The target is an SRPBCC family protein from unclassified Cenarchaeum.

Target sequence: MGRGFLKGTISMDIQASIGSVYELLSNHAELSKINNTVVKVKMRSERPESAVNEETMYLNGKTYKCMVKHLFEAPSVHTYTVIGGDAKGSSVVQRLEEIPDGTRVNMSIDWKVSLFGFRSKGILSDYTALLNDVKLQLEF

Starting minibinder sequence: DDPYSIEVENADGKKEIVPFPNAKDYRDGQEIVEFLQNSPDATKADFRAYYRRYRRNQGLLVLIVILYDRWRRRRRRRRRRR

Folding the sequences together gives this model.
């Protein structure tokens, strides 16, 4: 049984400053308080431009225990890569840009999955829900 | 003729079809549309209440966001015309 990657992109406009959007989206400990996808975060190391966390994620009905490396290029780029545990080799890149009415988020997802593929819609739907939660948290 | 989908107009005036996996979600979606589109005095708090109630349902969350973006755009246009 082979392994592959779900690749997808999601775009969303959020009526909030780029700094506010970046701070929430790049902070998985805060995201775990408002969304079900990042379930638990345990920080292992932290530097101004990077962090390594042990994270539990719930995607498409499956629980992933991951060692996750974060790279921070505030306020416009956040990358995280699964460097150990479940789904090792997966990555997500978030690119933010200022627009007249707020911030445009472009999320690129590259998640290691089974080649029997039924989970592709579920993972993208989970990340869309994450972005919707962030949007409404910042706009409400 | 999908019995479990709802057509809504988004903030750009384009039609979007939101599908639901079952009759219960479809009926909840119809209730959301009826209350948020048919209430002339809908407020941000109304959208927040529906979000809190349905946020764990991804299809209903999508629907709420479409209606909220449309509502917000319409409120901004009315304020600019004052």
């Amino acid at each position: 049984m082979g392994r592959g990657f779900l690749k997808g992109t999601i775009s969303m406009d959020i009526q909030a400053s780029i700094g506010s959007v970046y701070e929430l989206l790049s902070n998985h400990a805060e995201l775990s308080k408002i969304n079900n996808t990042v379930v638990k975060v345990k920080m292992r190391s932290e530097r101004p431009e990077s962090a390594v966390n042990e994270e539990t994620m719930y995607l498409n009905g499956k629980t992933y225990k991951c060692m996750v490396k974060h790279l921070f290029e505030a306020p416009s780029v956040h990358t995280y890569t699964v460097i150990g545990g479940d789904a090792k080799g997966s990555s997500v890149v978030q690119r933010l840009e200022e627009i007249p009415d707020g911030t445009r988020v472009n999320m690129s997802i590259d998640w290691k999955v089974s080649l029997f593929g039924f989970r592709s819609k579920g993972i993208l739907s989970d990340y869309t829900a994450l972005l919707n939660d962030v949007k409404l948290q910042l706009e409400f | 003729d999908d019995p479990y989908s709802i057509e809504v107009e988004n903030a750009d005036g384009k039609k979007e079809i939101v599908p639901f996996p079952n009759a219960k979600d479809y009926r909840d979606g119809q209730e959301i549309v009826e209350f948020l589109q048919n209430s002339p005095d809908a407020t941000k708090a109304d959208f927040r209440a529906y979000y809190r109630r349905y946020r764990r349902n991804q299809g209903l969350l999508v629907l709420i966001v479409i209606l909220y973006d449309r509502w917000r755009r319409r409120r901004r246009r009315r304020r600019r015309r004052r």

All structures and binding changes described here are computed predictions rather than measurements.

## Mutant 1

The binder receives p.Gln58Asn and p.Tyr68Thr, both in helix 3. Gln58 lies against target Ser125 and Ala129 and hydrogen-bonds to Asp126, while Tyr68 rests on Leu136, Glu139 and Phe140 and hydrogen-bonds to Glu139.

Predicted binding is sharply reduced, and the binder cannot be placed reliably. Both replacements are shorter and may fall short of their partners.

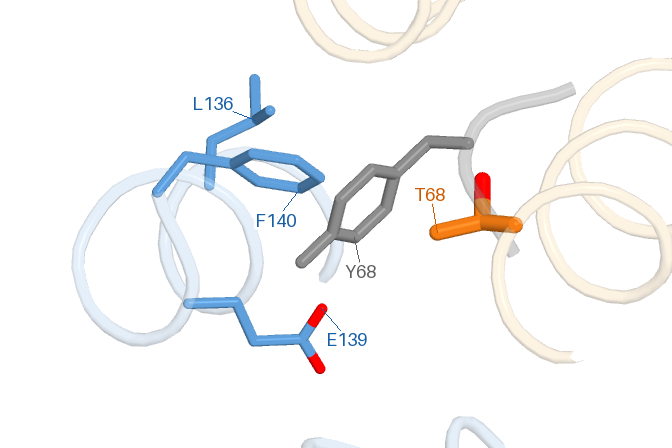
Binder p.Tyr68Thr near target Leu136, Glu139 and Phe140, with the old side chain gray, the new one orange and target residues blue. Here and below, any dashes link polar atoms that lie close in one sampled model; the description keeps to bonds found in a majority of the models.

## Mutant 2

Here p.Tyr68Leu accompanies p.Arg72Lys in the starting design. One turn beyond Tyr68, Arg72 hydrogen-bonds to target Gln15 and forms a salt bridge with Glu139, close to the like-charged Lys135.

The mutant is predicted to bind far more weakly, with no dependable pose. Lysine keeps the positive charge, so the likelier cause is loss of the tyrosine's ring and hydroxyl.

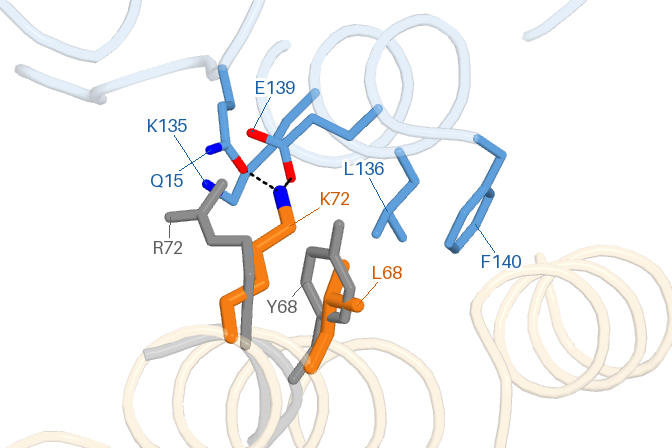
Binder p.Tyr68Leu and p.Arg72Lys with target Gln15, Lys135, Leu136, Glu139 and Phe140.

## Mutant 3

This mutant combines p.Leu61Trp with p.Arg72Glu. Binder Leu61, in helix 3, sits against target Ala129 and Asn132, and Arg72 pairs with Glu139.

These mutations are expected to hurt badly, and no clear binding mode emerges. Tryptophan may crowd the target helix, and glutamate would face another acid.

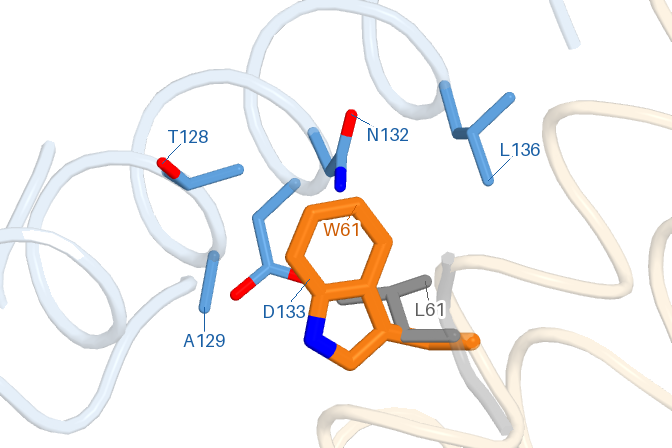
Binder p.Leu61Trp, overlaid on the earlier pose, with target Thr128, Ala129, Asn132, Asp133 and Leu136.

## Mutant 4

Helix 3 takes p.Gln58Lys and p.Val62His. Gln58 hydrogen-bonds to target Asp126, whereas Val62 only grazes Asn132.

Predicted binding is improved, making this the best design so far. Lys58 forms a salt bridge with Asp126, hydrogen-bonds to Ser125 and lies against both and Ala129. His62 remains peripheral, and binder Tyr51 gains a hydrogen bond to target Gln137. The new charge pair is a plausible explanation, although neither mutation is tested alone.

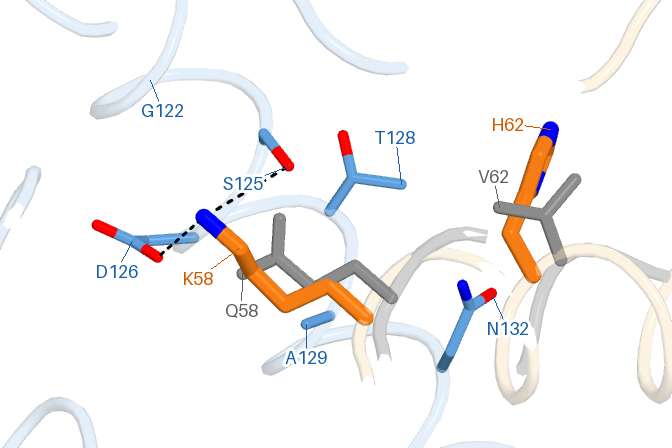
Binder p.Gln58Lys and p.Val62His with target Ser125, Asp126, Ala129, Asn132 and their neighbors.

## Mutant 5

The best design so far, now carrying Lys58 and His62, receives p.Lys58Ser and p.Asp69Glu. Lys58 pairs with target Asp126. Asp69, in helix 3, pairs with target Lys135 and lies near Glu139.

Much weaker binding is predicted, and the pose is uncertain. Serine cannot make the salt bridge, and the longer acid at 69 may approach Glu139 too closely.

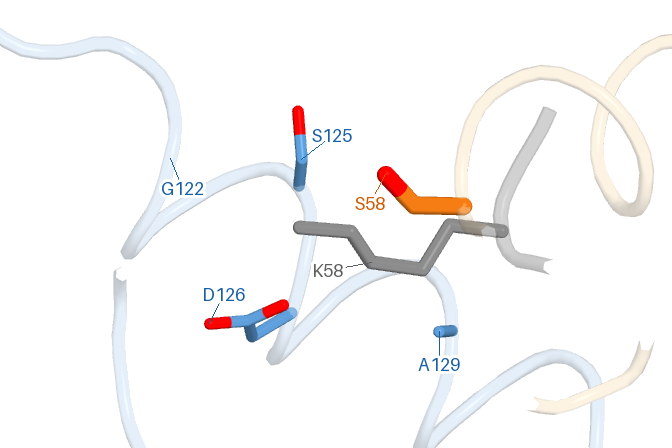
Binder p.Lys58Ser with target Gly122, Ser125, Asp126 and Ala129.

## Mutant 6

The mutations are p.Phe47Val and p.Lys58Glu. Phe47, in binder helix 2, rests on the target's terminal Phe140, while Lys58 engages Asp126.

Predicted binding falls steeply, leaving no trustworthy placement. Valine offers Phe140 less surface, and glutamate probably repels Asp126.

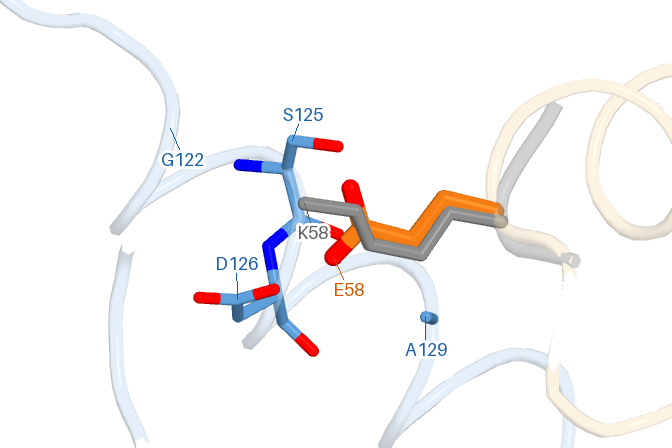
Binder p.Lys58Glu, overlaid on the earlier pose, with target Gly122, Ser125, Asp126 and Ala129.

## Mutant 7

Basic residues become acidic in p.Lys44Glu and p.Arg56Asp. Lys44, in helix 2, hydrogen-bonds to the backbone of target Glu139 and touches Phe140. Arg56, in the following loop, hydrogen-bonds to target Asn36.

The pair is expected to hurt greatly, and the binder finds no convincing position. Both hydrogen-bond donors are removed, and Glu44 would bring negative charge toward an already acidic end of the target.

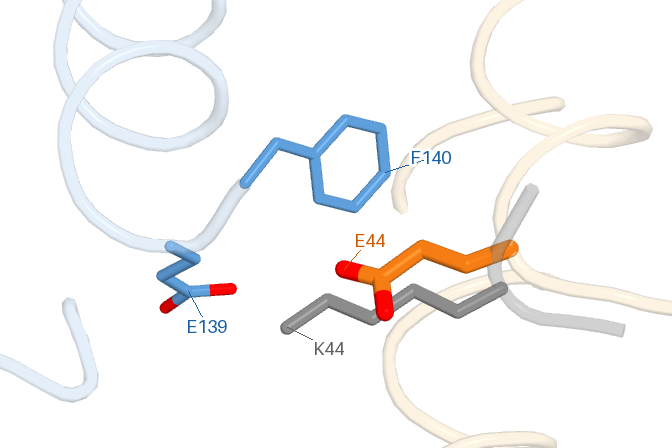
Binder p.Lys44Glu with target Glu139 and Phe140.

## Mutant 8

Here p.Lys58Gln restores the starting residue opposite target Asp126, alongside p.Val65Ala. Val65, in helix 3, nestles against target Asn132, Lys135 and Leu136.

This mutant is predicted to bind much more weakly. The binder adopts a different pose, with Gln58 on target Thr128 and Ala65 making no lasting contact. Because glutamine supports the original pose in the starting design, the smaller side chain at 65 is the likelier cause of the shift.

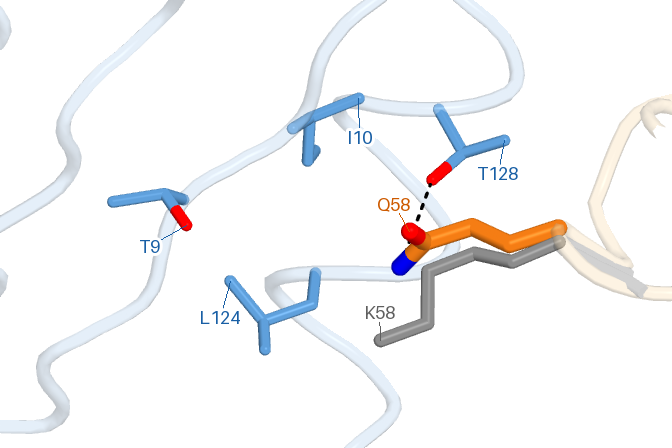
Binder p.Lys58Gln, with the earlier binder overlaid on the mutant's pose, near target Thr9, Ile10, Leu124 and Thr128.

## Mutant 9

Next come p.Leu61Val and p.Asp69Met. Leu61 covers target Ala129 and Asn132, and Asp69 forms a salt bridge with Lys135.

Predicted binding is greatly reduced, without a reliable pose. Valine has less reach and suits helices less well, while methionine cannot pair with a charge; either could be responsible.

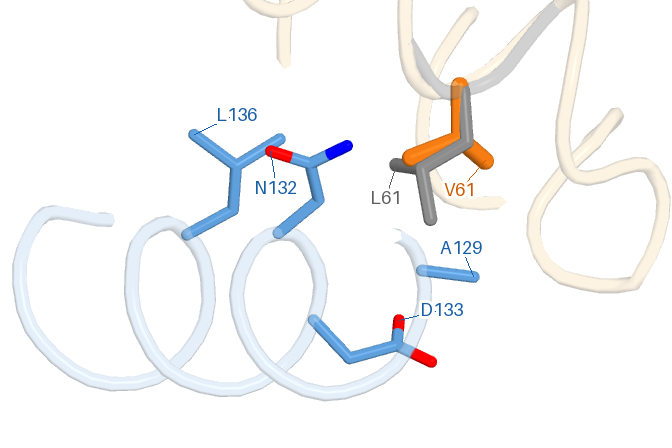
Binder p.Leu61Val, overlaid on the earlier pose, with target Ala129, Asn132, Asp133 and Leu136.

## Mutant 10

The mutations p.Lys58Pro and p.Arg72Ala replace the binder's partners for target Asp126 and Glu139, respectively.

A large loss in binding is predicted, and the arrangement of the complex is unresolved. Neither replacement can form a salt bridge, and proline may also alter the start of helix 3.

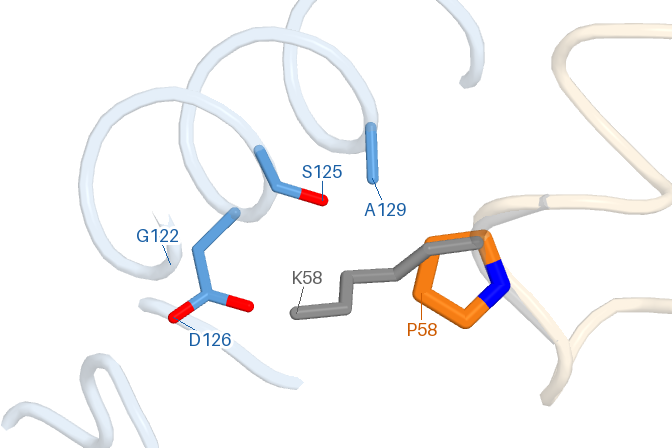
Binder p.Lys58Pro, overlaid on the earlier pose, with target Gly122, Ser125, Asp126 and Ala129.

## Mutant 11

This mutant carries p.Arg48Lys and p.Arg72Lys. Arg48, in helix 2, leans on target Phe140 and hydrogen-bonds to its backbone, while Arg72 engages Gln15 and Glu139.

It is predicted to bind more tightly and becomes the best design so far. Lys48 still touches Phe140 but lacks the hydrogen bond. Lys72 keeps the hydrogen bond to Gln15 and the salt bridge with Glu139, though it no longer packs against Gln15. These contacts do not explain the gain. The tolerance of Lys72 does point further toward Tyr68 as the critical loss in mutant 2.

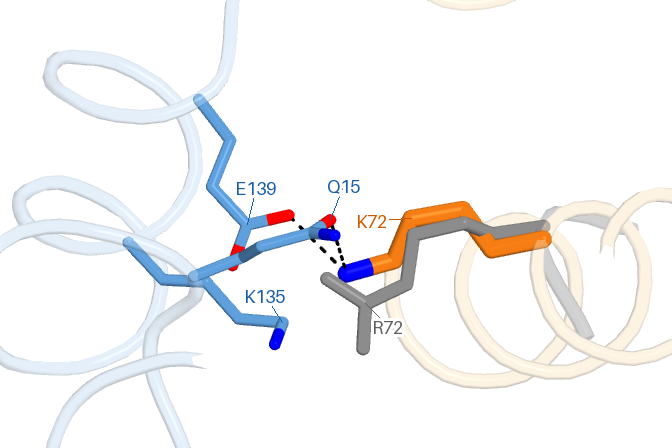
Binder p.Arg72Lys with target Gln15, Lys135 and Glu139.

## Mutant 12

With Lys48 and Lys72 carried forward, p.Ser39Pro and p.Ala42Val alter a binder loop. Neither original residue touches the target consistently.

Predicted binding is essentially unchanged, and the mutations are not kept. The new residues also stay clear of the target, which probably explains their small effect.

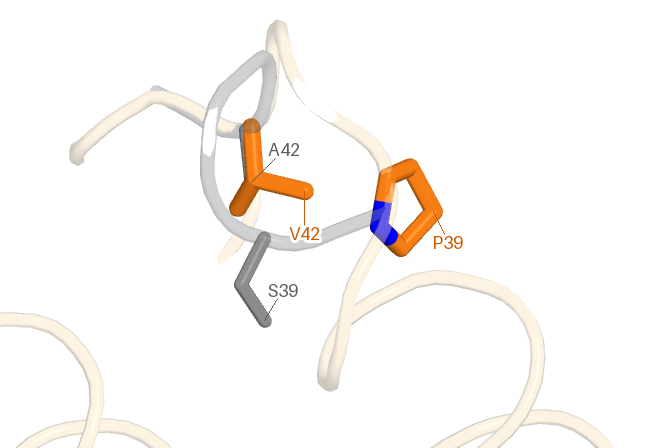
Binder p.Ser39Pro and p.Ala42Val, with the earlier binder overlaid on the mutant's pose and no target residue near enough to draw.

## Mutant 13

Helix 3 receives p.Tyr68Ile and p.Lys72Asp. Both original residues engage target Glu139, with Tyr68 also covering Leu136 and Phe140, and Lys72 reaching Gln15.

The combination is expected to hurt severely, and no credible pose remains. Isoleucine cannot hydrogen-bond to Glu139, and aspartate would likely repel it.

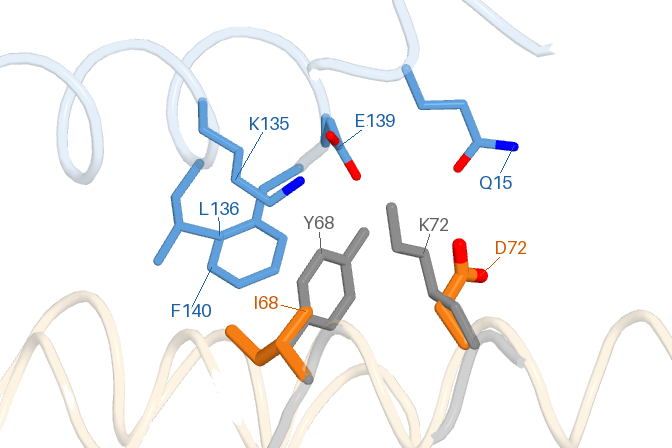
Binder p.Tyr68Ile and p.Lys72Asp, overlaid on the earlier pose, with target Gln15, Lys135, Leu136, Glu139 and Phe140.

## Mutant 14

Here p.Phe47Leu joins p.Arg55Glu. Phe47 contacts target Phe140. Arg55, in the loop between helices 2 and 3, forms a salt bridge with target Asp133 and hydrogen-bonds to the Ile34 backbone.

Predicted binding drops markedly. Leu47 still rests on Phe140, but Glu55 only brushes Asp133. Elsewhere, binder Lys58 stops packing against Ser125, and binder Arg76 loses its salt bridge with Asp101. The charge reversal seems the likelier cause.

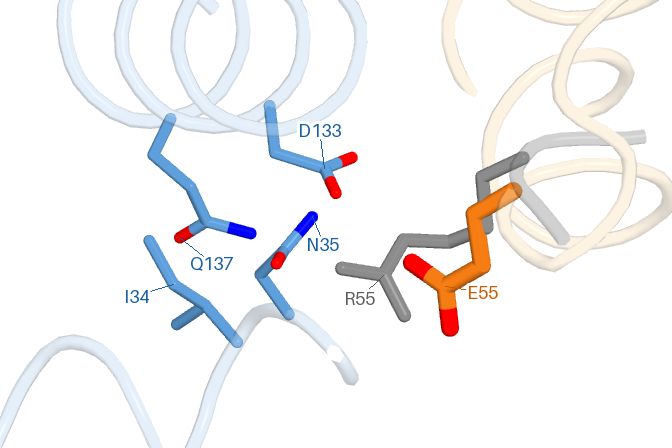
Binder p.Arg55Glu with target Ile34, Asn35, Asp133 and Gln137.

## Mutant 15

The mutations are p.Tyr51Ile and p.His62Gln. Tyr51, in helix 2, hydrogen-bonds to target Asp133 and Gln137 and lies on Leu136 and Phe140. His62 skims Asn132.

The mutant is predicted to bind more weakly. Ile51 retains only the Phe140 contact, and Gln62 stays marginal. Binder Phe47 leaves Phe140, and Arg55 releases Ile34 and Asp133, with Arg56 pairing with Asp133 instead. This suggests that the tyrosine helps hold its neighbors in position.

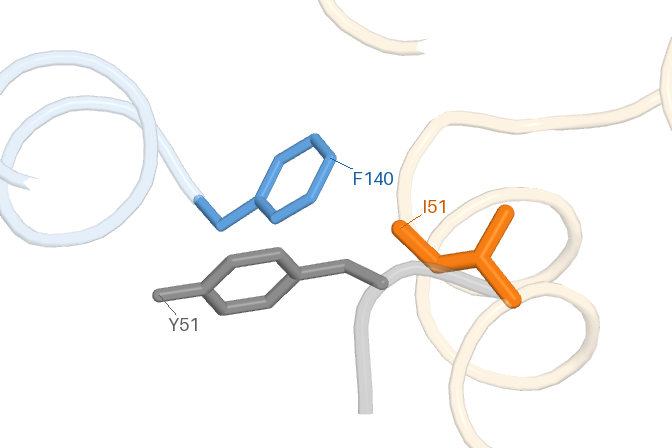
Binder p.Tyr51Ile, with the earlier binder overlaid on the mutant's pose, near target Phe140.

## Mutant 16

Helix 2 takes p.Lys44Glu and p.Lys48Ser. Both lysines lie against target Phe140, and Lys44 also hydrogen-bonds to the Glu139 backbone.

Predicted binding is strongly reduced, with no well-defined pose. The target's acidic end probably prefers long, positive side chains, although Glu44 is again not tested alone.

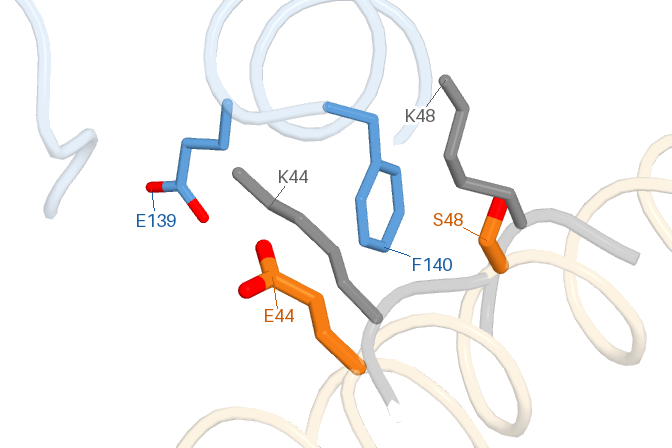
Binder p.Lys44Glu and p.Lys48Ser with target Glu139 and Phe140.

## Final design and target preferences

The best design overall is mutant 11, carrying p.Arg48Lys, p.Gln58Lys, p.Val62His and p.Arg72Lys. It is predicted to bind much more tightly than the starting design, with a confidently modelled interface.

Final sequence: DDPYSIEVENADGKKEIVPFPNAKDYRDGQEIVEFLQNSPDATKADFKAYYRRYRRNKGLLHLIVILYDRWKRRRRRRRRRR

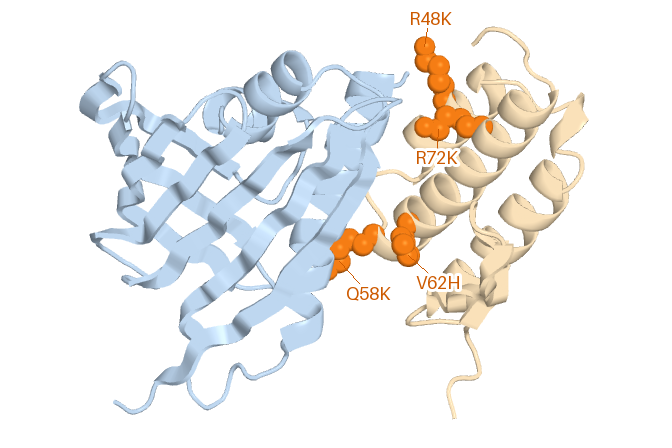
The final complex, with the target pale blue, the binder pale orange and side chains that differ from the start as orange spheres.

Because mutations come in pairs, preferences at single positions are inferences. The predictions favor a binder that covers the target from Ser125 to Phe140. Binder Phe47, Tyr51 and Tyr68 supply rings around Phe140, with the tyrosines also touching Leu136 and hydrogen-bonding to nearby polar residues. Medium-sized hydrophobic side chains, Leu61 and Val65, suit the helical surface from Ala129 to Leu136.

Around this core, the predictions favor complementary charges: binder Arg55 for target Asp133, Lys58 for Asp126, Lys72 for Glu139, Arg76 for Asp101 and Asp69 for Lys135. Lysines at 44 and 48 suit the target's end, and Arg56 reaches Asn36. They disfavor acids at binder positions 44, 55, 58 and 72, aliphatic or small replacements for the tyrosines, and resizing Leu61 or shrinking Val65.